Researcher: The target is a DUF2564 domain-containing protein from Bacillaceae, possibly one domain of it. The site is a largely helical surface, and the binder is an antibody Fv.

Target sequence: MSNFNNFEDVEMKVKAAQRLVGYATMSMDKQQLTDASTAISQAREQLEKMKGLATDLDDEFLMKQEEDLTQVEHQLREAQI

Starting design: VH: QVQLQESGPGLVKPSETLSLTCTVSGFSVGDYELHWVRQAPGKGLEWLGVILPGGYTHYNTPFTSRLTISVDTSKNQFSLKLSSVTAADTAVYYCARDGSGALAHWGQGTLVTVSS VL: EIVLTQSPDFQSVTPKEKVTITCRASQSIGTDLHWYQQKPDQSPKLLIKHASTLQSGIPSRFSGSGSGTDFTLTINSLEAEDAATYYCQQDHGAPDTFGQGTKLEIK

Predicted starting complex, target first:
Amino acid sequence: MSNFNNFEDVEMKVKAAQRLVGYATMSMDKQQLTDASTAISQAREQLEKMKGLATDLDDEFLMKQEEDLTQVEHQLREAQI
Amino acid sequence: QVQLQESGPGLVKPSETLSLTCTVSGFSVGDYELHWVRQAPGKGLEWLGVILPGGYTHYNTPFTSRLTISVDTSKNQFSLKLSSVTAADTAVYYCARDGSGALAHWGQGTLVTVSS
Amino acid sequence: EIVLTQSPDFQSVTPKEKVTITCRASQSIGTDLHWYQQKPDQSPKLLIKHASTLQSGIPSRFSGSGSGTDFTLTINSLEAEDAATYYCQQDHGAPDTFGQGTKLEIK
């Protein structure tokens, strides 16, 4: 009964990271920046887990998630340096 | 099975606060992105705002001073309050959940009319 | 704010014809563009997410394409039940926005 939850969870976590990074970089509030960093860490953890479980059929999905997550990691890093 | 349903008064007087509740089933309100979207009669869809897990909200620019979105996890509900309404706020109001990166689950919508 | 402009606003179409609806974003949104169908007195229904991913239960005559700023929804052989208003939506940048809608009617 645990079939589609893992892919959906990655997608949700990456999107949550995108939204929180967007909000935090607009406000530059320290708590929001911390929450965005936490969301990125959670998304990264789940994405790497899915890469370990995935088949060749999942490559396009995972590539999109990796690209999106890498972009927000960069965006947040730039906002804090 | 994921379901959302809007409820609240269908008639609100100008200058008062429009208050709606979305009751959900099949998931916990605290775990998902939850949105409000409205549609004036004969018009297009207008995004109002979102509440994220953790309670973070973001509102569309015209509504930042009037709109409040909140969650009640004990009742598995989330709500909308829009203050100082005018006739321009007459619309069908939808609650929706972001499922897999888009708004895959919607309530049936409820018409709210602002009239004296 | 990211503006989505749809074309056309309205189209009267003969069954079995191919229909193309476009959505243009005011700045690049990657593939964060989603398509919805709305019939009278109904809630919007997600057809396609991320520009091209057809949702479960949606007929295969629907397809989406595009990235960046230019996106297309295609109905390859229109059925009478496809008479509806179609919206694009982006969730790439806050606030989320919808296109103004494209109404399809059956001729």

How do they meet?

Modeller: All the structures and binding outcomes here are computed, not measured. Numbering runs sequentially along each chain; binder residues carry VH or VL, and the rest are the target's. Target Lys15 forms salt bridges with VH Asp98 and VL Asp91, and Arg19 with VH Glu33, VH Asp98 and VL Asp96. Around them, Met12, Leu20 and Tyr23 offer nonpolar surface.

Researcher: What happens with VH His35→Asn and VL His50→Glu?

Modeller: The variant falls far behind the start in the prediction. The histidines only graze Arg19 and Glu11, respectively, and without them no reliable pose emerges. Glutamate might repel Glu11, but the substitutions' effects cannot be separated.

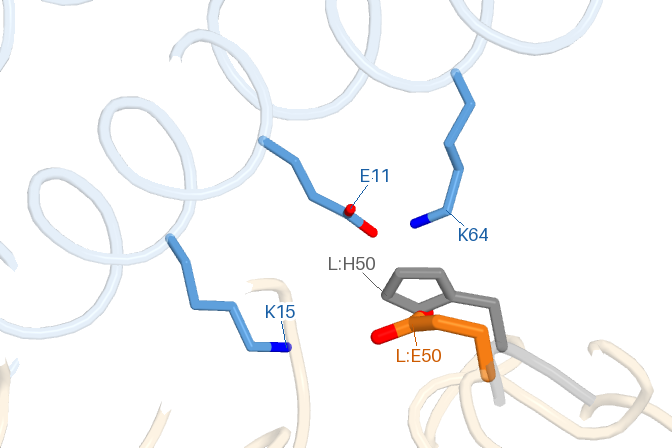
VL His50→Glu near target Glu11, Lys15 and Lys64, with the old side chain gray, the new one orange and target residues blue. Here and below, any dashes link polar atoms that lie close in one sampled model; the discussion ignores those that don't recur across predictions.

Researcher: And VL Thr31→Asn?

Modeller: It ties with the start in silico. Threonine just brushes Lys64 and asparagine makes no lasting contact, so little seems at stake.

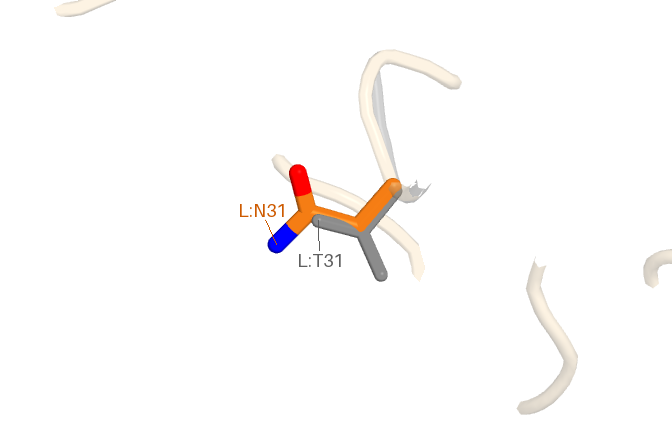
VL Thr31→Asn, with the old binder laid onto the new pose and no target residue close enough to draw.

Researcher: What about VH Gly99→Glu with VL Asp91→Asn?

Modeller: That underperforms the start in silico. The glycine lies near Glu8 and Met12, while the aspartate pairs with Lys15. A new acid near Glu8 could be unfavorable, but the variant's pose is too uncertain to assign a cause.

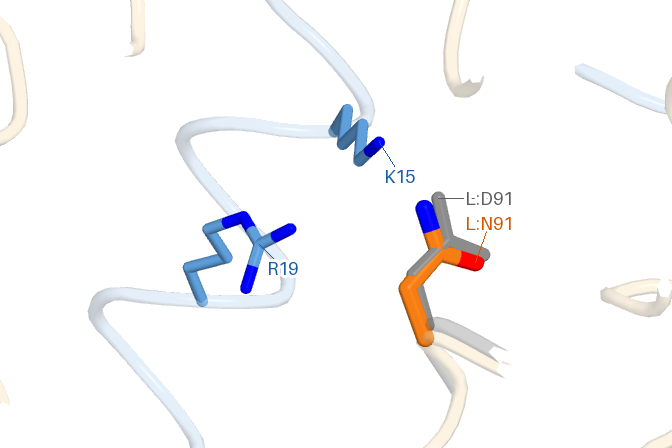
VL Asp91→Asn near target Lys15 and Arg19, with the variant laid onto the earlier pose.

Researcher: And VL Asp91→Tyr alone?

Modeller: It comes out behind in the prediction. Tyrosine cannot form aspartate's salt bridge to Lys15, and its ring may be too bulky here, though no dependable pose confirms that.

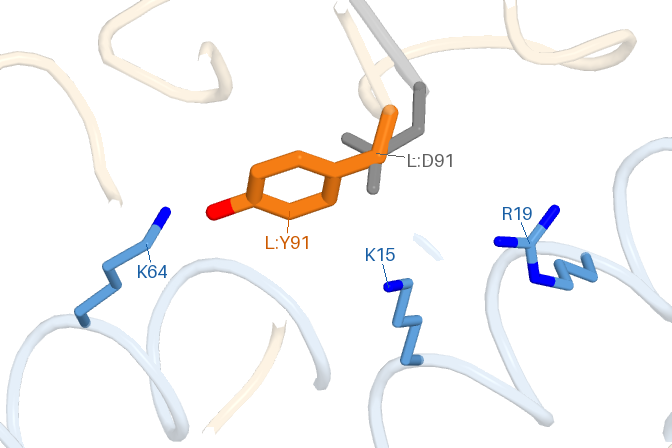
VL Asp91→Tyr with target Lys15, Arg19 and Lys64.

Researcher: How do VH Arg97→Tyr and VL His50→Asn fare?

Modeller: Together they underperform the start in silico. The arginine has no stable target contact and the histidine scarcely reaches Glu11. With the new pose unresolved, the contacts don't explain the loss.

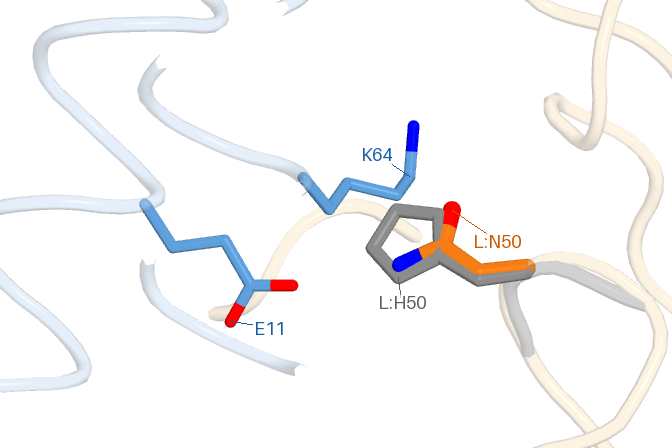
VL His50→Asn near target Glu11 and Lys64, with the variant laid onto the earlier pose.

Researcher: What about VH Gly99→Glu with VH Gly101→Asn?

Modeller: The prediction puts it behind, so the start remains the best design so far. VH Gly101 originally makes a backbone hydrogen bond to Lys15; the variant cannot be placed with confidence. Both variants carrying VH Glu99 lose ground, which fits repulsion from Glu8, but neither isolates it.

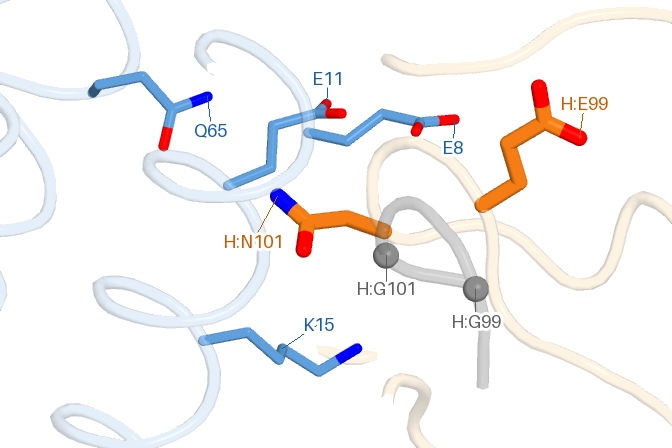
VH Gly101→Asn and VH Gly99→Glu with target Glu8, Glu11, Lys15 and Gln65.

Researcher: And VH His58→Ile?

Modeller: It outperforms the start by a wide margin in silico and becomes the best design so far. Histidine rests against Tyr23 alone, whereas isoleucine also reaches Arg19 and Leu20. Its branched hydrocarbon probably suits this patch of aromatic ring, leucine and arginine's aliphatic stem. Elsewhere, VH Tyr32 gains contact with Phe4, and VH Glu33 a salt bridge to Lys15.

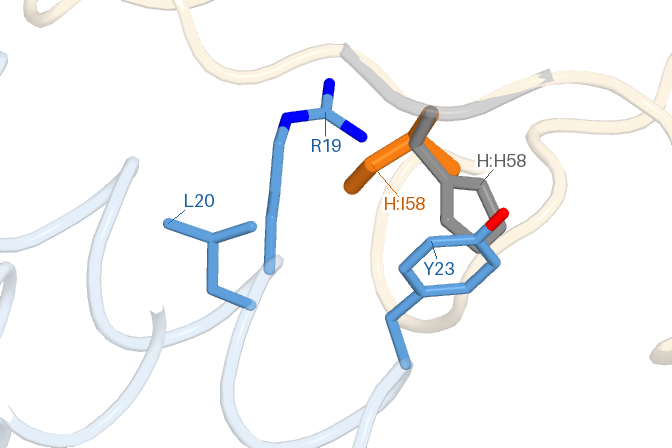
VH His58→Ile with target Arg19, Leu20 and Tyr23, the old binder laid onto the new pose.

Researcher: Building on that, what do VH Gly101→Leu and VL Pro95→Phe do?

Modeller: They come out ahead in the prediction, and both are carried forward. Where glycine now only skims Lys15, leucine lies against Glu11 and Lys15. Phenylalanine meets Tyr23 and Met26, where proline had no persistent contact. Both plausibly bury more surface, so neither gets sole credit. The pose also shifts: VH Tyr56 gains a hydrogen bond to Asp35, while VH Glu33 loses its bridge to Lys15.

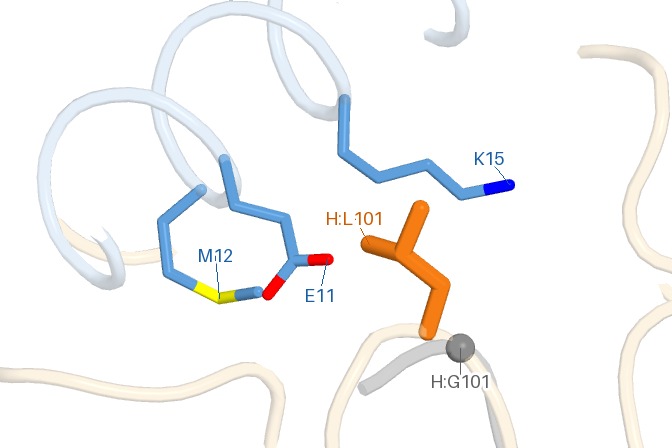
VH Gly101→Leu with target Glu11, Met12 and Lys15.

Researcher: What about VH Ser100→Glu with VL Ala94→Met?

Modeller: In silico, this underperforms the best design so far. Methionine keeps alanine's backbone hydrogen bond to Arg19 and contact with Tyr23, adding packing against Arg19, Gly22 and Met26. But glutamate loses serine's light touch on Glu11, perhaps through repulsion, and the bond from VH Tyr56 to Asp35 disappears. Extra contacts alone don't guarantee a gain.

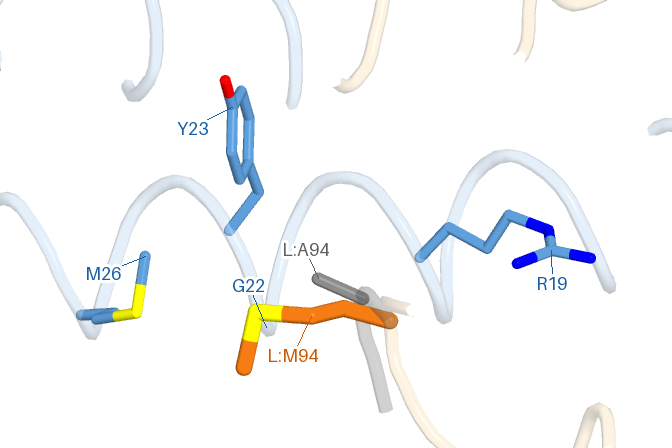
VL Ala94→Met with target Arg19, Gly22, Tyr23 and Met26.

Researcher: And VH Ser100→Arg with VH Leu101→His?

Modeller: The variant comes out level in the prediction and isn't kept. Arginine forms a salt bridge with Glu11, which serine hardly reaches, but histidine gives up leucine's packing against Glu11 and Lys15. The two may cancel.

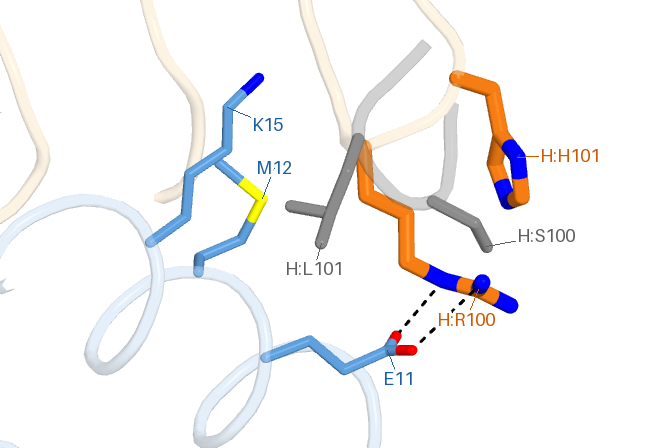
VH Ser100→Arg and VH Leu101→His with target Glu11, Met12 and Lys15.

Researcher: How about VH Tyr56→Phe with VL Asp91→Asn?

Modeller: This pair outperforms the best design so far in silico and is carried forward. Without its hydroxyl, the ring loses the hydrogen bond to Asp35, still lies against Leu20 and Asp35, and trades Tyr23 for Thr38 and Ala39. Asparagine keeps only the backbone hydrogen bond to Lys15, so that salt bridge appears dispensable here. The ring may sit better along the helix, but neither substitution is tested alone.

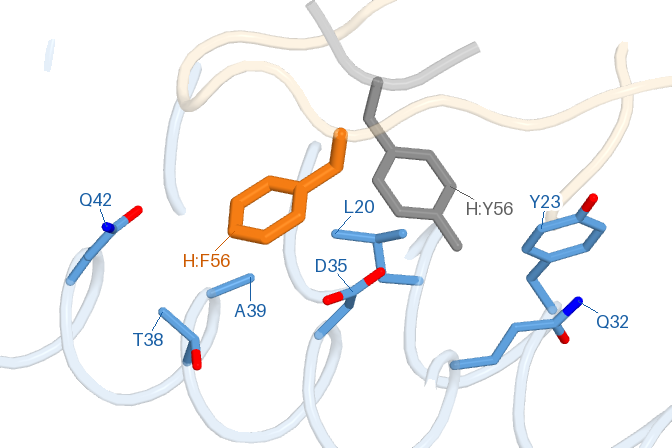
VH Tyr56→Phe with target residues including Leu20, Tyr23, Asp35, Thr38 and Ala39.

Researcher: What does VH Asp31→Val do?

Modeller: The prediction is about even, so aspartate stays. Either side chain leans on Phe4, suggesting that this contact doesn't depend on charge.

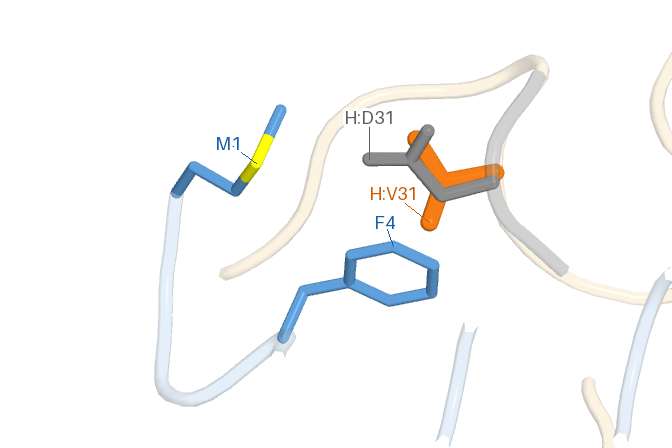
VH Asp31→Val with target Met1 and Phe4.

Researcher: And VH Glu33→Val with VL Asn91→Trp?

Modeller: It comes out far behind in the prediction. Valine loses glutamate's salt bridge to Arg19 and most of its contact with Met12. Tryptophan presses against Arg19, and its backbone hydrogen bond goes there instead of to Lys15. VH Pro53 and VH Asp98 also lose Met12. Lost charge pairing and added bulk could both contribute.

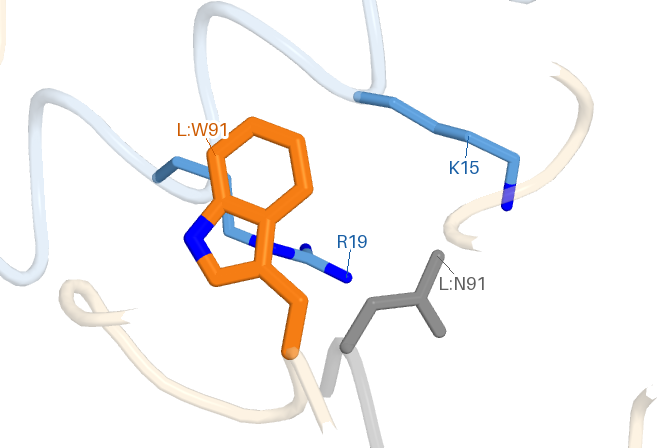
VL Asn91→Trp with target Lys15 and Arg19.

Researcher: What about VL Asp96→Asn?

Modeller: It draws level in silico and isn't adopted. The salt bridge to Arg19 becomes a hydrogen bond, which may suffice while VH Glu33 still supplies a negative charge.

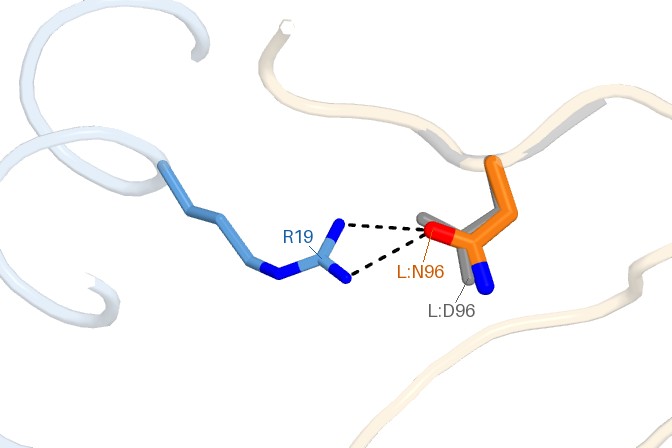
VL Asp96→Asn with target Arg19.

Researcher: And VH Tyr59→Lys with VH Asp98→Ile?

Modeller: The variant is neither ahead nor behind in the prediction, so neither is kept. Lysine loses tyrosine's backbone hydrogen bond to Tyr23, while isoleucine contacts Met12 as aspartate does. That aspartate no longer makes its starting salt bridges, which may be why its charge is expendable.

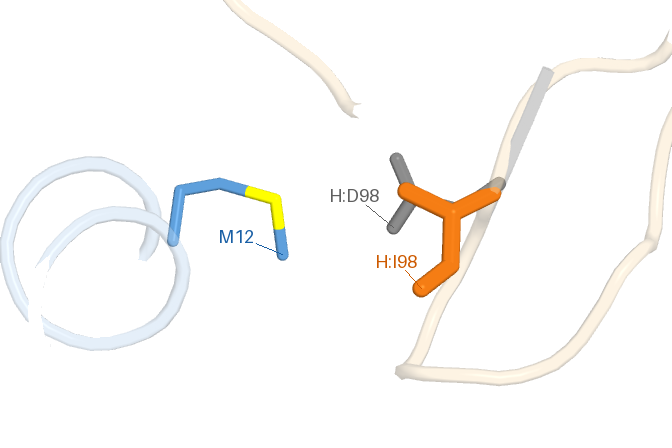
VH Asp98→Ile with target Met12.

Researcher: How does VL Thr31→Arg fare?

Modeller: It matches the best design so far in silico, and threonine stays. Neither side chain engages the target consistently.

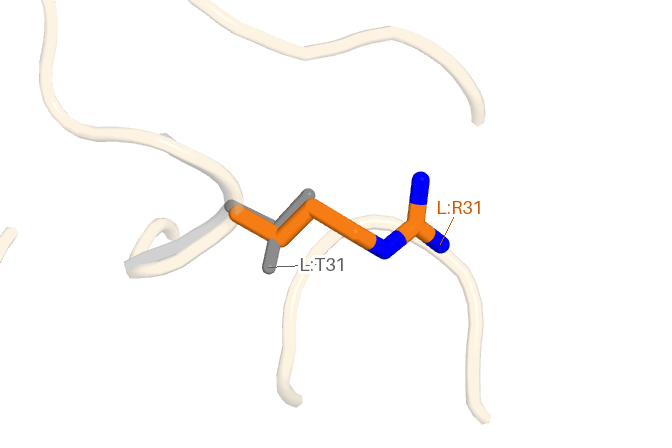
VL Thr31→Arg, with no target residue close enough to draw.

Researcher: What about VH Tyr32→Lys with VH Ile58→Ser?

Modeller: Those underperform in silico. Lysine exchanges tyrosine's packing against Phe4 for a salt bridge to Glu8. Serine retains Tyr23 but lets go of Arg19 and Leu20, and VH Leu52 loses Leu20 too. Even with another new salt bridge, from VL Asp32 to Lys64, charge pairing apparently fails to replace the nonpolar contact.

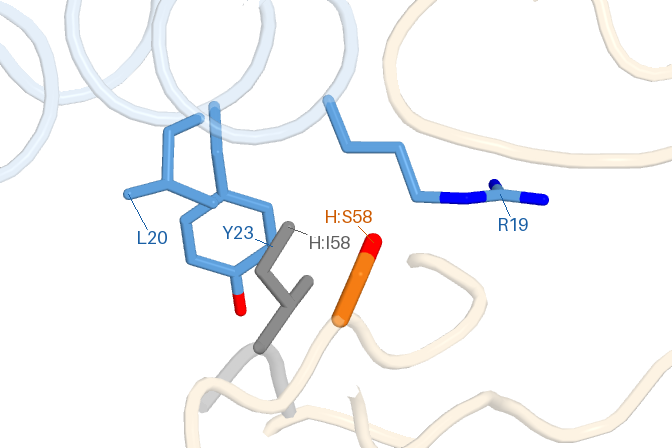
VH Ile58→Ser with target Arg19, Leu20 and Tyr23.

Researcher: And VH Phe56→Trp with VL His92→Phe?

Modeller: The prediction is essentially unchanged, and neither is kept. Tryptophan covers the same Leu20, Asp35, Thr38 and Ala39 as phenylalanine, and either ring at VL position 92 merely grazes Lys15.

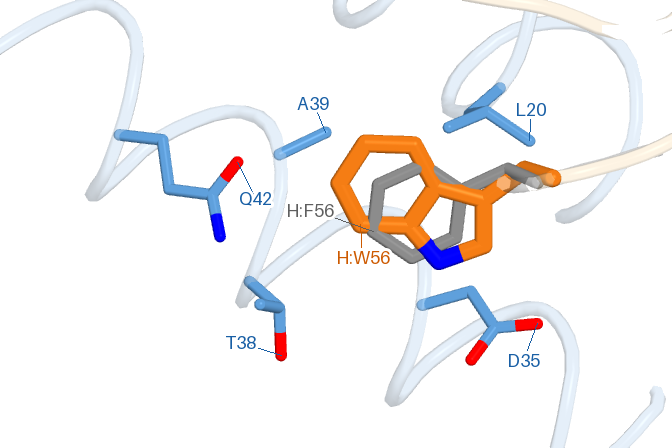
VH Phe56→Trp with target Leu20, Asp35, Thr38, Ala39 and Gln42.

Researcher: Which design is best overall?

Modeller: The one combining VH Tyr56→Phe, VH His58→Ile, VH Gly101→Leu, VL Asp91→Asn and VL Pro95→Phe. It far outperforms the start in silico, with a confidently modelled interface.

Its sequence: VH: QVQLQESGPGLVKPSETLSLTCTVSGFSVGDYELHWVRQAPGKGLEWLGVILPGGFTIYNTPFTSRLTISVDTSKNQFSLKLSSVTAADTAVYYCARDGSLALAHWGQGTLVTVSS VL: EIVLTQSPDFQSVTPKEKVTITCRASQSIGTDLHWYQQKPDQSPKLLIKHASTLQSGIPSRFSGSGSGTDFTLTINSLEAEDAATYYCQQNHGAFDTFGQGTKLEIK

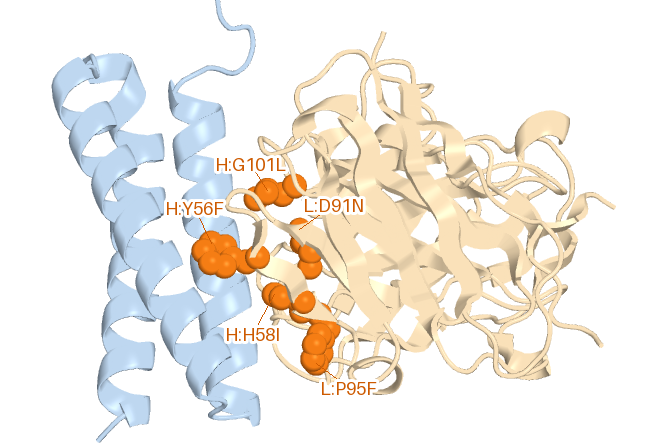
The whole final complex, target pale blue and binder pale orange, with side chains that differ from the start as orange spheres.

Researcher: What does this target want from a binder?

Modeller: The predictions favor nonpolar packing around a charge-paired Arg19. The clearest case is VH Ile58, against Arg19, Leu20 and Tyr23. Paired substitutions support VH Phe56 against Leu20, Thr38 and Ala39, VH Leu101 across Glu11, Met12 and Lys15, and VL Phe95 against Tyr23 and Met26. They also favor keeping VH Tyr32 on Phe4 and acidic VH Glu33 on Arg19, while VL position 96 accepts an acid or an amide.

They disfavor large aromatics at VL position 91, where a compact polar residue fits. On evidence from pairs only, they also discourage acids at VH positions 99 and 100, near Glu8 and Glu11, a small polar residue at VH position 58, and the replacements tried at VH His35, VH Arg97 and VL His50.